# Substitutions in a nanobody against a Legionellales methyltransferase

The target is a SAM-dependent methyltransferase from Legionellales bacterium.

Target sequence: MSKFSWGWGHSFKNYLLMFDLQDNELQEPILDVAAGASSFNAEMHGRGYYVVSADPLYALSMPDLKLKIDRMGQTLRQWIEQHKAQFLLRDKAAFEDLIAKQKAMANIFIQDFQEGVYAKRYVADPLPNLSFSHAQYALALCANFLFDGPYAKDMDFQLKAILEMCRVAREVRIFPLLDDSGEVSQHVAPLMAVLQSKNYGVEIREVPFHLQKNGNAMLRVWSNECQL

Starting nanobody (VHH), numbered sequentially along the chain: QVKLEESGGGSVQAGGSLRLSCAASGHTSNAWGMGWFRQVPGKEREGVARIMIGNGATWYADSVRDRFTISQDNAKNTVYLQMNSLKLEDTAIYYCTLREFPSRSSPRSIEVWGQGTQVTVSS

Computed backbone of the complex, before any changes:
């Protein structure tokens, strides 16, 4: 079982920092891909914004979902304890605060999930096969999924996933860019080159979110043709 | 350009129902969302219900949740607002809105508004 098949949950505040989201961007339709147990959708919904989350996790029944979230939270705790050198955590109190916040965000997600499914805000779609139309979203966001865990060494999957997100959204943002070792994935540069050869714009942008030592940048991808 | 035509407004007694319709015509290929706002004279407009044209995701104001239902008929480029269990405080002018992605001729997002239709709820 991968440590990160969906294990990271992030709040609205964290998403703003991780993806450098501006007020005008929040007014447009956003797709949160491989969103896991993040509370971003619920919190955006409460603010009157438009977010849809896609993750195969959402096919689980509520009891199985709760059990999976609890198990993955325990795995996340163990992984961070084993890889402390990758994290900017000053002491044990900061670590426990991070874990408590992750659990709180997952609880917000759980409380929203059934209503959100009825409202079609959660869809059980896996990358690289999304059920959305071409350019249906202004932004597609992908957090803590693409470059570590089970897909860390699969550049073909990473490319297919990015291209599918580019099909359904006018701009794609991916954070963080770290592999399992806590270093920037060696696939980032070749992926950018391939995307540029396909007439996509690419940018690595520093962001104000900084939890992991080398994890303070996102990858932006957009189609130069979609600007028309 | 896109034009919106609302219909279905009128007067009803408290507890009754009304169904509003909004037909979009013109170049709708860039539209991603439609919805309803309402305005009581002397107050700011407030969102009532919204729907994403693509996957049908919905949003409702807390004051109308479980009483109002937004739906769409893509074949007719039309959205509906079914309003049940109407209250005196639902009296307002209801405006249909449509949102579009930016384009070459209009680089900012566009929000198109209908002329509004009056809904009056009496005791």
């Amino acid at each position: 079982m991968s440590k990160f098949s969906w294990g990271w949950g992030h709040s609205f505040k964290n998403y703003l920092l991780m993806f450098d989201l501006q007020d005008n961007e929040l007014q447009e339709p956003i797709l949160d891909v491989a969103a896991g147990a993040s509370s971003f959708n619920a919190e955006m919904h409460g603010r009157g914004y438009y977010v849809v989350s896609a993750d195969p996790l959402y096919a689980l029944s509520m009891p199985d979902l709760k059990l999976k979230i609890d198990r993955m939270g325990q795995t996340l705790r163990q992984w961070i304890e084993q890889h402390k050198a990758q994290f900017l955590l000053r002491d044990k109190a900061a670590f426990e605060d991070l874990i408590a916040k992750q659990k709180a965000m997952a609880n917000i997600f759980i409380q929203d999930f059934q209503e959100g499914v009825y409202a079609k805000r959660y869809v059980a779609d896996p990358l690289p096969n999304l059920s959305f139309s071409h350019a249906q979203y202004a932004l597609a966001l992908c957090a803590n999924f693409l470059f570590d865990g089970p897909y860390a060494k699969d550049m073909d999957f990473q490319l297919k996933a990015i291209l599918e997100m580019c099909r359904v959204a006018r701009e794609v943002r991916i954070f963080p860019l770290l592999d399992d070792s806590g270093e920037v994935s060696q696939h980032v540069a070749p992926l950018m080159a391939v995307l540029q050869s396909k007439n996509y714009g690419v940018e690595i942008r520093e962001v104000p979110f900084h939890l992991q030592k080398n994890g303070n940048a996102m990858l932006r991808v957009w189609s130069n043709e979609c600007q028309l | 350009q896109v034009k919106l035509e609302e219909s279905g407004g009128g007067s009803v007694q408290a507890g009754g129902s009304l169904r509003l319709s909004c037909a979009a015509s013109g170049h709708t290929s860039n539209a991603w969302g439609m919805g309803w706002f309402r305005q009581v004279p002397g107050k700011e407009r407030e969102g009532v219900a919204r729907i994403m044209i693509g996957n049908g995701a919905t949003w409702y104001a807390d004051s109308v949740r479980d009483r109002f239902t937004i739906s769409q008929d893509n074949a007719k480029n039309t959205v509906y607002l079914q309003m049940n269990s109407l209250k005196l405080e639902d009296t307002a002018i209801y405006y249909c809105t449509l949102r579009e992605f930016p384009s070459r001729s209009s680089p900012r997002s566009i929000e198109v508004w209908g002329q509004g239709t009056q809904v009056t709820v009496s005791s």

Nothing here has been measured: all structures and effects on binding are computed predictions.

1. If leucine is introduced in place of Met52 in the binder's CDR2, binding is predicted to improve. Methionine lies against target Tyr50, Val52 and Tyr137, whereas leucine keeps only Tyr50, so the contacts do not explain the gain. The shorter, less flexible side chain may be easier to seat on this hydrophobic patch. This mutant becomes the parent, the design on which further substitutions are made and judged.

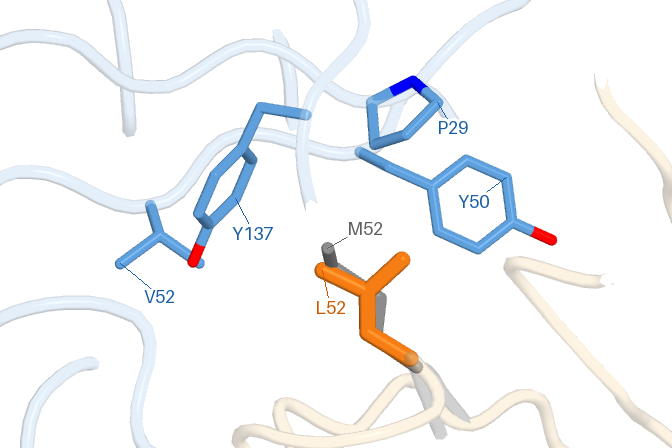
Leucine (new side chain, orange) in place of binder Met52 (old side chain, gray), with target Pro29, Tyr50, Val52 and Tyr137 in blue. Each close-up shows one of several predicted models, with close polar atoms joined by dashes; a bond that most other predictions lack is treated as absent in the text.

2. With lysine in place of Arg99 and threonine in place of Phe101, both in CDR3, modelled binding gets far worse. Binder residue 99 merely trades a glancing contact with target Gln27 for one with Tyr50. The phenylalanine ring covers target Pro29, Tyr137, Ala138 and Arg170, of which threonine reaches only Arg170. Binder Leu52 also shifts from target Tyr50 to Tyr137. Losing the ring is a plausible cause, though the substitutions are not tested separately. The parent is unchanged.

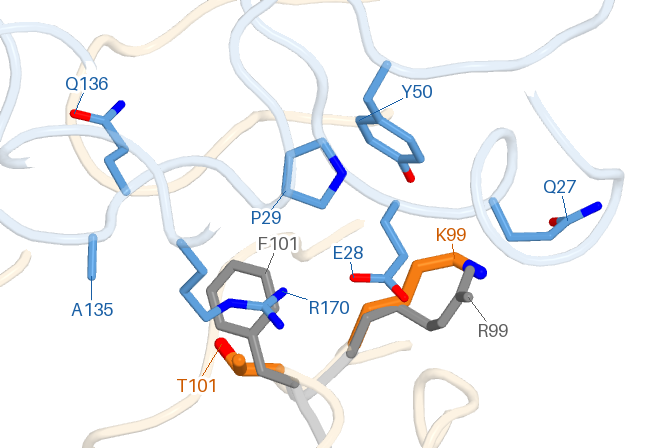
Threonine in place of Phe101 and lysine in place of Arg99, with target residues including Gln27, Pro29, Tyr50 and Arg170.

3. The predicted affinity conferred by phenylalanine in place of Leu52 and glutamate in place of Arg108 trails the parent's by a wide margin. Where leucine meets only target Tyr50, the ring also reaches Pro29, Val52, Gln136 and Tyr137. Binder residue 108, in CDR3, has no lasting target contact in either form. Broader contact is therefore no guarantee of a better design: the ring may crowd the patch, or the charge reversal may act indirectly. Neither substitution is kept.

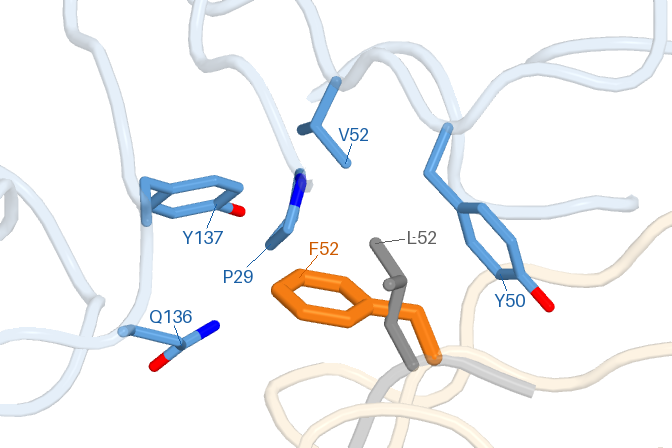
Phenylalanine in place of Leu52, with target Pro29, Tyr50, Val52, Gln136 and Tyr137.

4. Carrying tryptophan in place of Gly56 in CDR2 and lysine in place of Arg99, the binder is expected to form a much weaker interaction than the parent. Glycine only brushes target Ala119 and Lys120, while tryptophan rests against Lys120. However, neighbouring binder Asn55 loses its hydrogen bond to the target Lys120 backbone and its contact with target Phe132. Binder Lys99 again grazes target Tyr50 instead of Gln27. The bulky indole may displace the loop, although the lysine could share the blame. The parent stands.

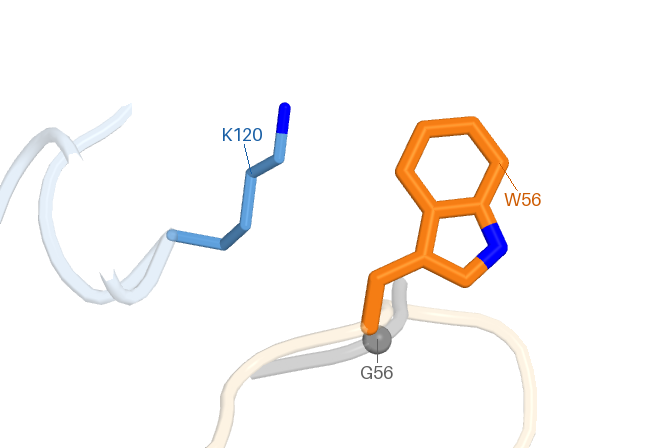
Tryptophan in place of Gly56, with target Lys120.

5. Phenylalanine in place of Leu52 plus glycine in place of Asn55, versus the parent: predicted to bind far more weakly. The ring again spreads beyond target Tyr50 to Pro29, Val52, Gln136 and Tyr137. Glycine gives up asparagine's hold on the target Lys120 backbone and Phe132, and only skims target Lys120 and Gln136. A new hydrogen bond from the backbone of binder Gly54 to target Gln136 does not compensate. Either CDR2 change could be responsible, and both are dropped.

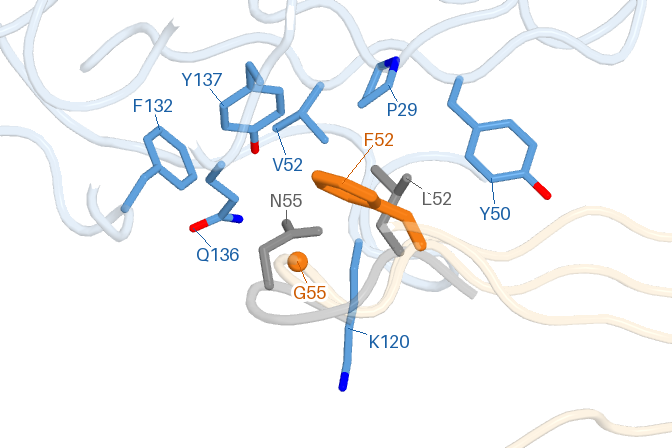
Phenylalanine in place of Leu52 and glycine in place of Asn55, with target residues including Tyr50, Lys120, Phe132 and Gln136.

6. If the binder receives threonine in place of Ile53 in CDR2 and threonine in place of Pro107 in CDR3, binding is predicted to improve. Binder residue 53 has only faint contact with target Gln136 either way. Proline at 107 makes no stable contact, but threonine settles against target Ala138 and Arg170. The backbones of binder Ser103 and Arg104 gain hydrogen bonds to that arginine, and binder Trp59 meets target Gly48. Removing proline's constraint may let CDR3 turn its carbonyls toward the guanidinium group, though neither threonine is tested alone. Both enter the parent.

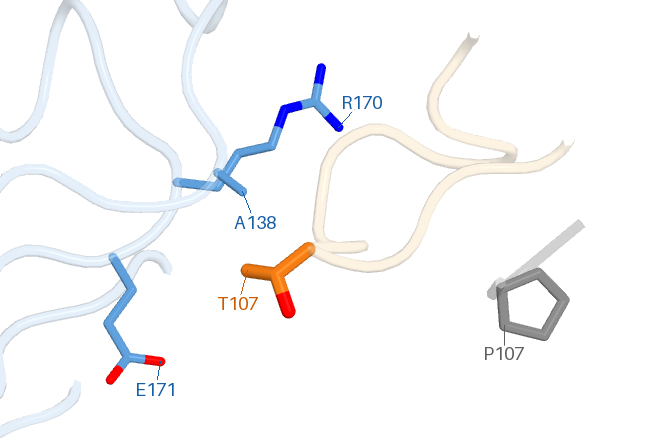
Threonine in place of Pro107, with the old binder laid onto the new pose beside target Ala138, Arg170 and Glu171.

7. When it comes to leucine in place of Gly33, in CDR1, computed binding gets much worse. The glycine has no persistent target contact, and the mutant cannot be placed reliably on the target, so its contacts are unknown. This position may lack room for a large side chain, or need glycine's backbone freedom. Glycine stays.

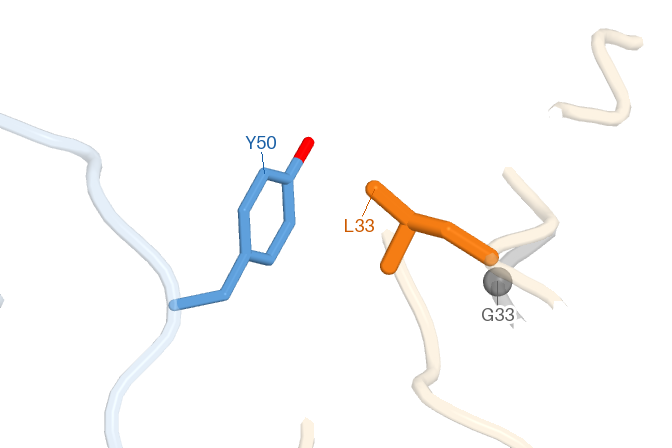
Leucine in place of Gly33, with the mutant laid onto the parent's pose beside target Tyr50.

8. The expected affinity with proline in place of Leu52 falls far below the parent's. Leucine sits against target Tyr50, whereas the proline mutant yields no trustworthy bound arrangement. Proline restricts the backbone and lacks an amide hydrogen, so it may distort CDR2. The parent keeps leucine.

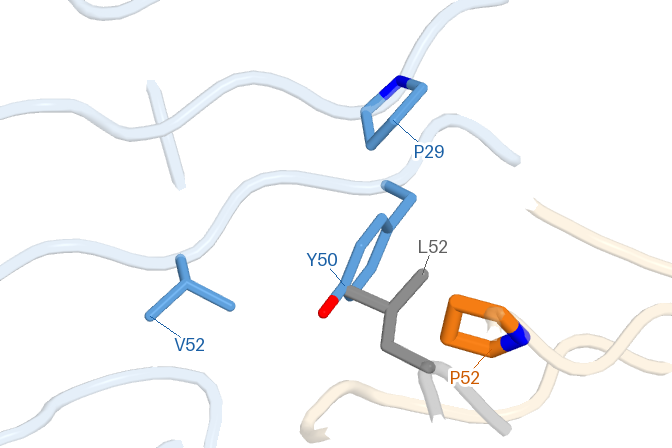
Proline in place of Leu52, with target Pro29, Tyr50 and Val52.

9. Carrying methionine in place of Leu52 and proline in place of Thr107, the binder forms a far weaker modelled interaction than the parent. Methionine extends from target Tyr50 to Pro29, Val52 and Tyr137, but proline abandons target Ala138 and Arg170. The backbones of binder Ser103, Arg104 and Ser106 lose their hydrogen bonds to that arginine, which bonds to binder Asn30 instead. This mutant is the starting nanobody with only Thr53 added, which suggests that Thr53 alone cannot sustain the earlier gains. Leu52 and Thr107 remain in the parent.

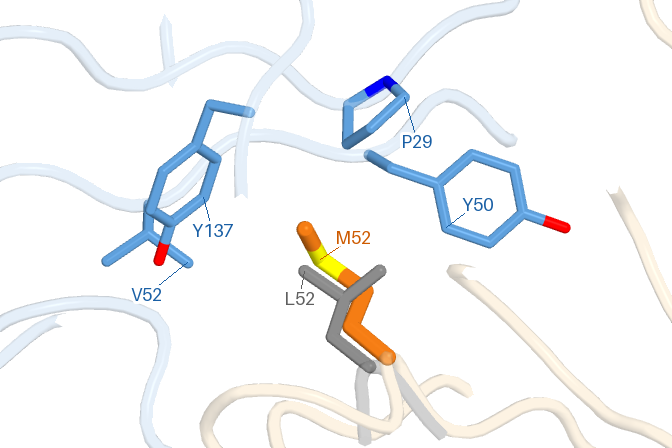
Methionine in place of Leu52, with target Pro29, Tyr50, Val52 and Tyr137.

10. Tryptophan in place of Phe101 plus glutamate in place of Arg108, versus the parent: much weaker predicted binding. In this parent, binder Phe101 nestles against target Pro29, Ala138 and Arg170, and binder Arg108 now lies against target Asn24. The mutant's placement is too uncertain to assign contacts. Tryptophan may be too large for the site, or glutamate poorly suited to a surface bearing target Glu28. Neither is carried forward.

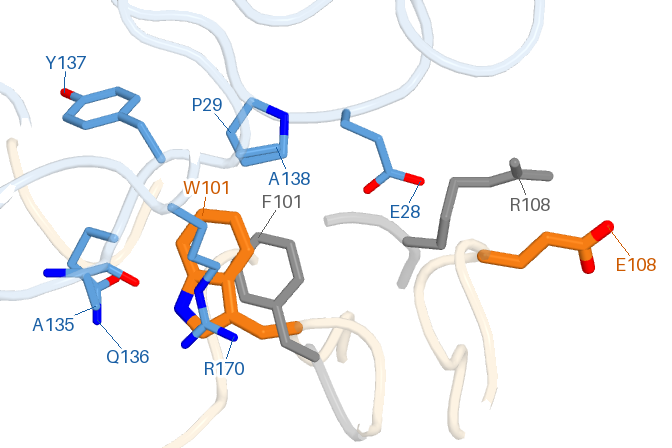
Tryptophan in place of Phe101 and glutamate in place of Arg108, laid onto the parent's pose, with target residues including Glu28, Pro29, Ala138 and Arg170.

11. If proline is introduced in place of Ser109 in CDR3, binding is expected to weaken sharply. Serine hydrogen-bonds to target Glu28 through both backbone and side chain. Proline has neither an amide hydrogen nor a hydroxyl to offer, and only grazes target Gln27 and Glu28. The backbone bonds from binder Ser103, Arg104 and Ser106 to target Arg170 also vanish, suggesting that the disturbance spreads along the loop. New contact between binder Trp32 and target Glu28 does not make up for this, and serine is retained.

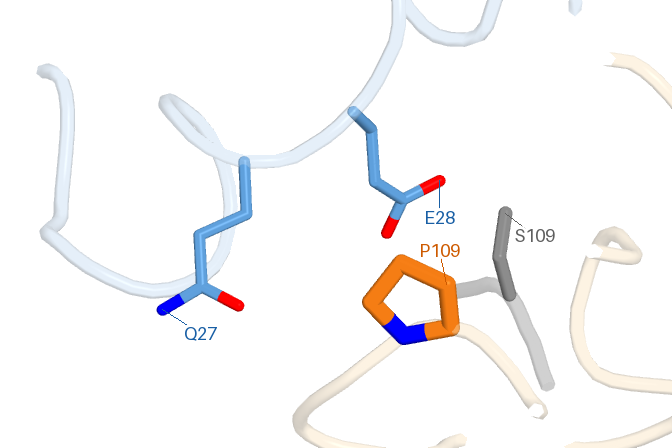
Proline in place of Ser109, with target Gln27 and Glu28.

12. With leucine in place of Pro102, in CDR3, predicted binding gets better. Neither residue engages the target steadily, and binder Trp59 loses its contact with target Gly48, so the contacts leave the gain unexplained. One possibility is that a less constrained backbone helps the flanking binder residues, Phe101 and Ser103, sit comfortably against the target. This mutant becomes the parent.

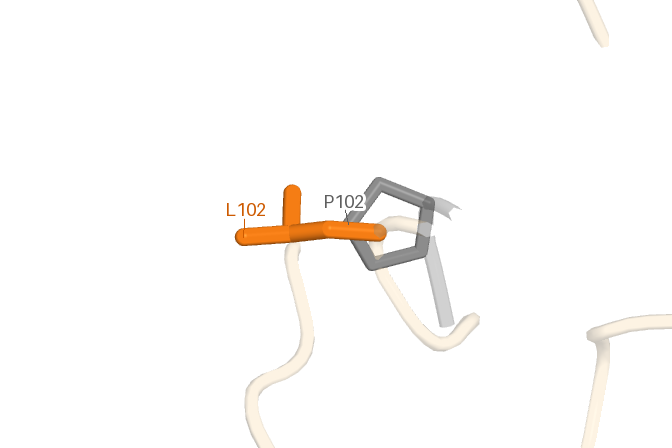
Leucine in place of Pro102, with no target residue close enough to be drawn.

13. The computed affinity conferred by tyrosine in place of Ile110 roughly equals the parent's. This CDR3 position makes no sustained target contact with either side chain, which may be why it tolerates the larger ring without benefiting from it. The parent keeps isoleucine.

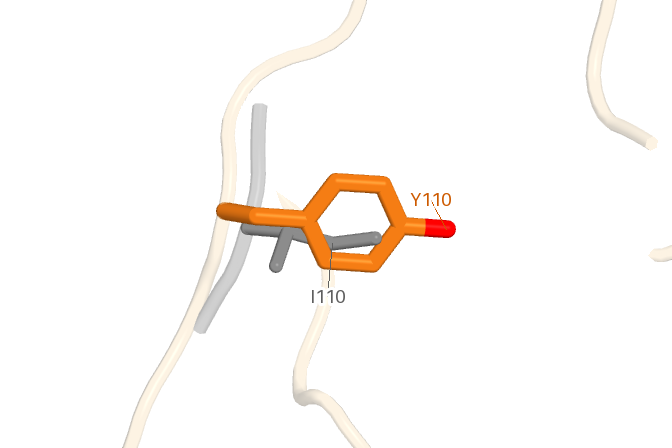
Tyrosine in place of Ile110, with no target residue near enough to show.

14. Carrying arginine in place of Phe101, the binder is predicted to interact more weakly than the parent. The ring's contacts with target Pro29, Ala138 and Arg170 give way to light touches on target Ala135 and Gln136, and binder Ser103 loses its backbone hydrogen bond to target Arg170. A flexible, positive side chain probably suits a largely nonpolar site beside another arginine poorly. As a single substitution, this mutant directly supports a role for the phenylalanine, which is kept.

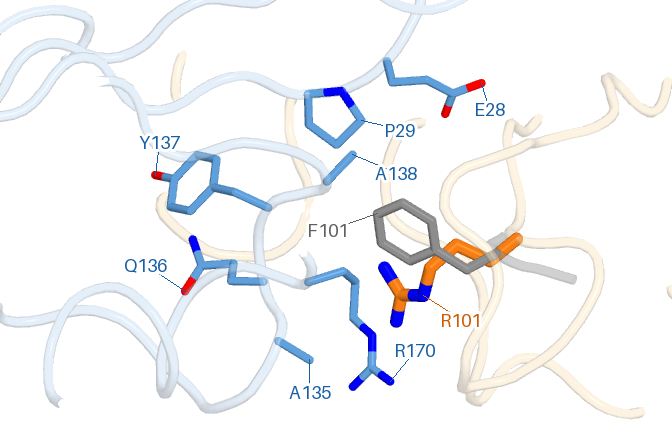
Arginine in place of Phe101, with target residues including Pro29, Ala135, Gln136, Ala138 and Arg170.

The best design overall is mutant 12, with leucine in place of Met52, threonine in place of Ile53, leucine in place of Pro102 and threonine in place of Pro107. It is predicted to bind far better than the starting nanobody, and its interface is modelled with confidence.

Final sequence: QVKLEESGGGSVQAGGSLRLSCAASGHTSNAWGMGWFRQVPGKEREGVARILTGNGATWYADSVRDRFTISQDNAKNTVYLQMNSLKLEDTAIYYCTLREFLSRSSTRSIEVWGQGTQVTVSS

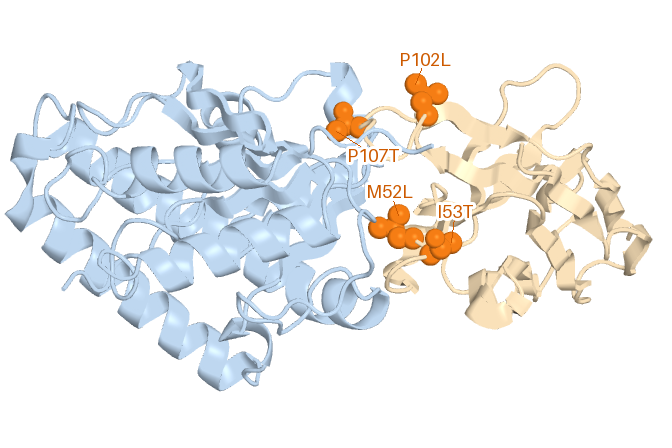
The whole final complex, with the target pale blue, the binder pale orange and side chains that differ from the start as orange spheres.

Against this target, the predictions favor a CDR3 that engages target Arg170 and Glu28. Binder Phe101 and Thr107 supply an aromatic ring and a small side chain against target Ala138 and Arg170, while the backbones of binder Ser103, Arg104 and Ser106 hydrogen-bond to that arginine. Target Glu28 takes hydrogen bonds from binder Ser109 and a salt bridge from binder Arg99.

Around target Tyr50, the favored design gathers binder Trp32, Arg50, Trp59 and a medium-sized hydrophobic residue at 52, where leucine fares best of those tried. Binder Asn55 offers a polar amide to the target Lys120 backbone. The backbone bond from binder Thr58 to target Ala119 and the salt bridge from binder Arg65 to target Glu115 are also present, although no mutant tests them.

In the binder, the predictions argue against proline at 52, 102 or 109, leucine at 33 and arginine at 101. With less certainty, because they appear only in paired substitutions, they also disfavor phenylalanine at 52, glycine at 55, tryptophan at 56, lysine at 99, threonine or tryptophan at 101, proline at 107 and glutamate at 108.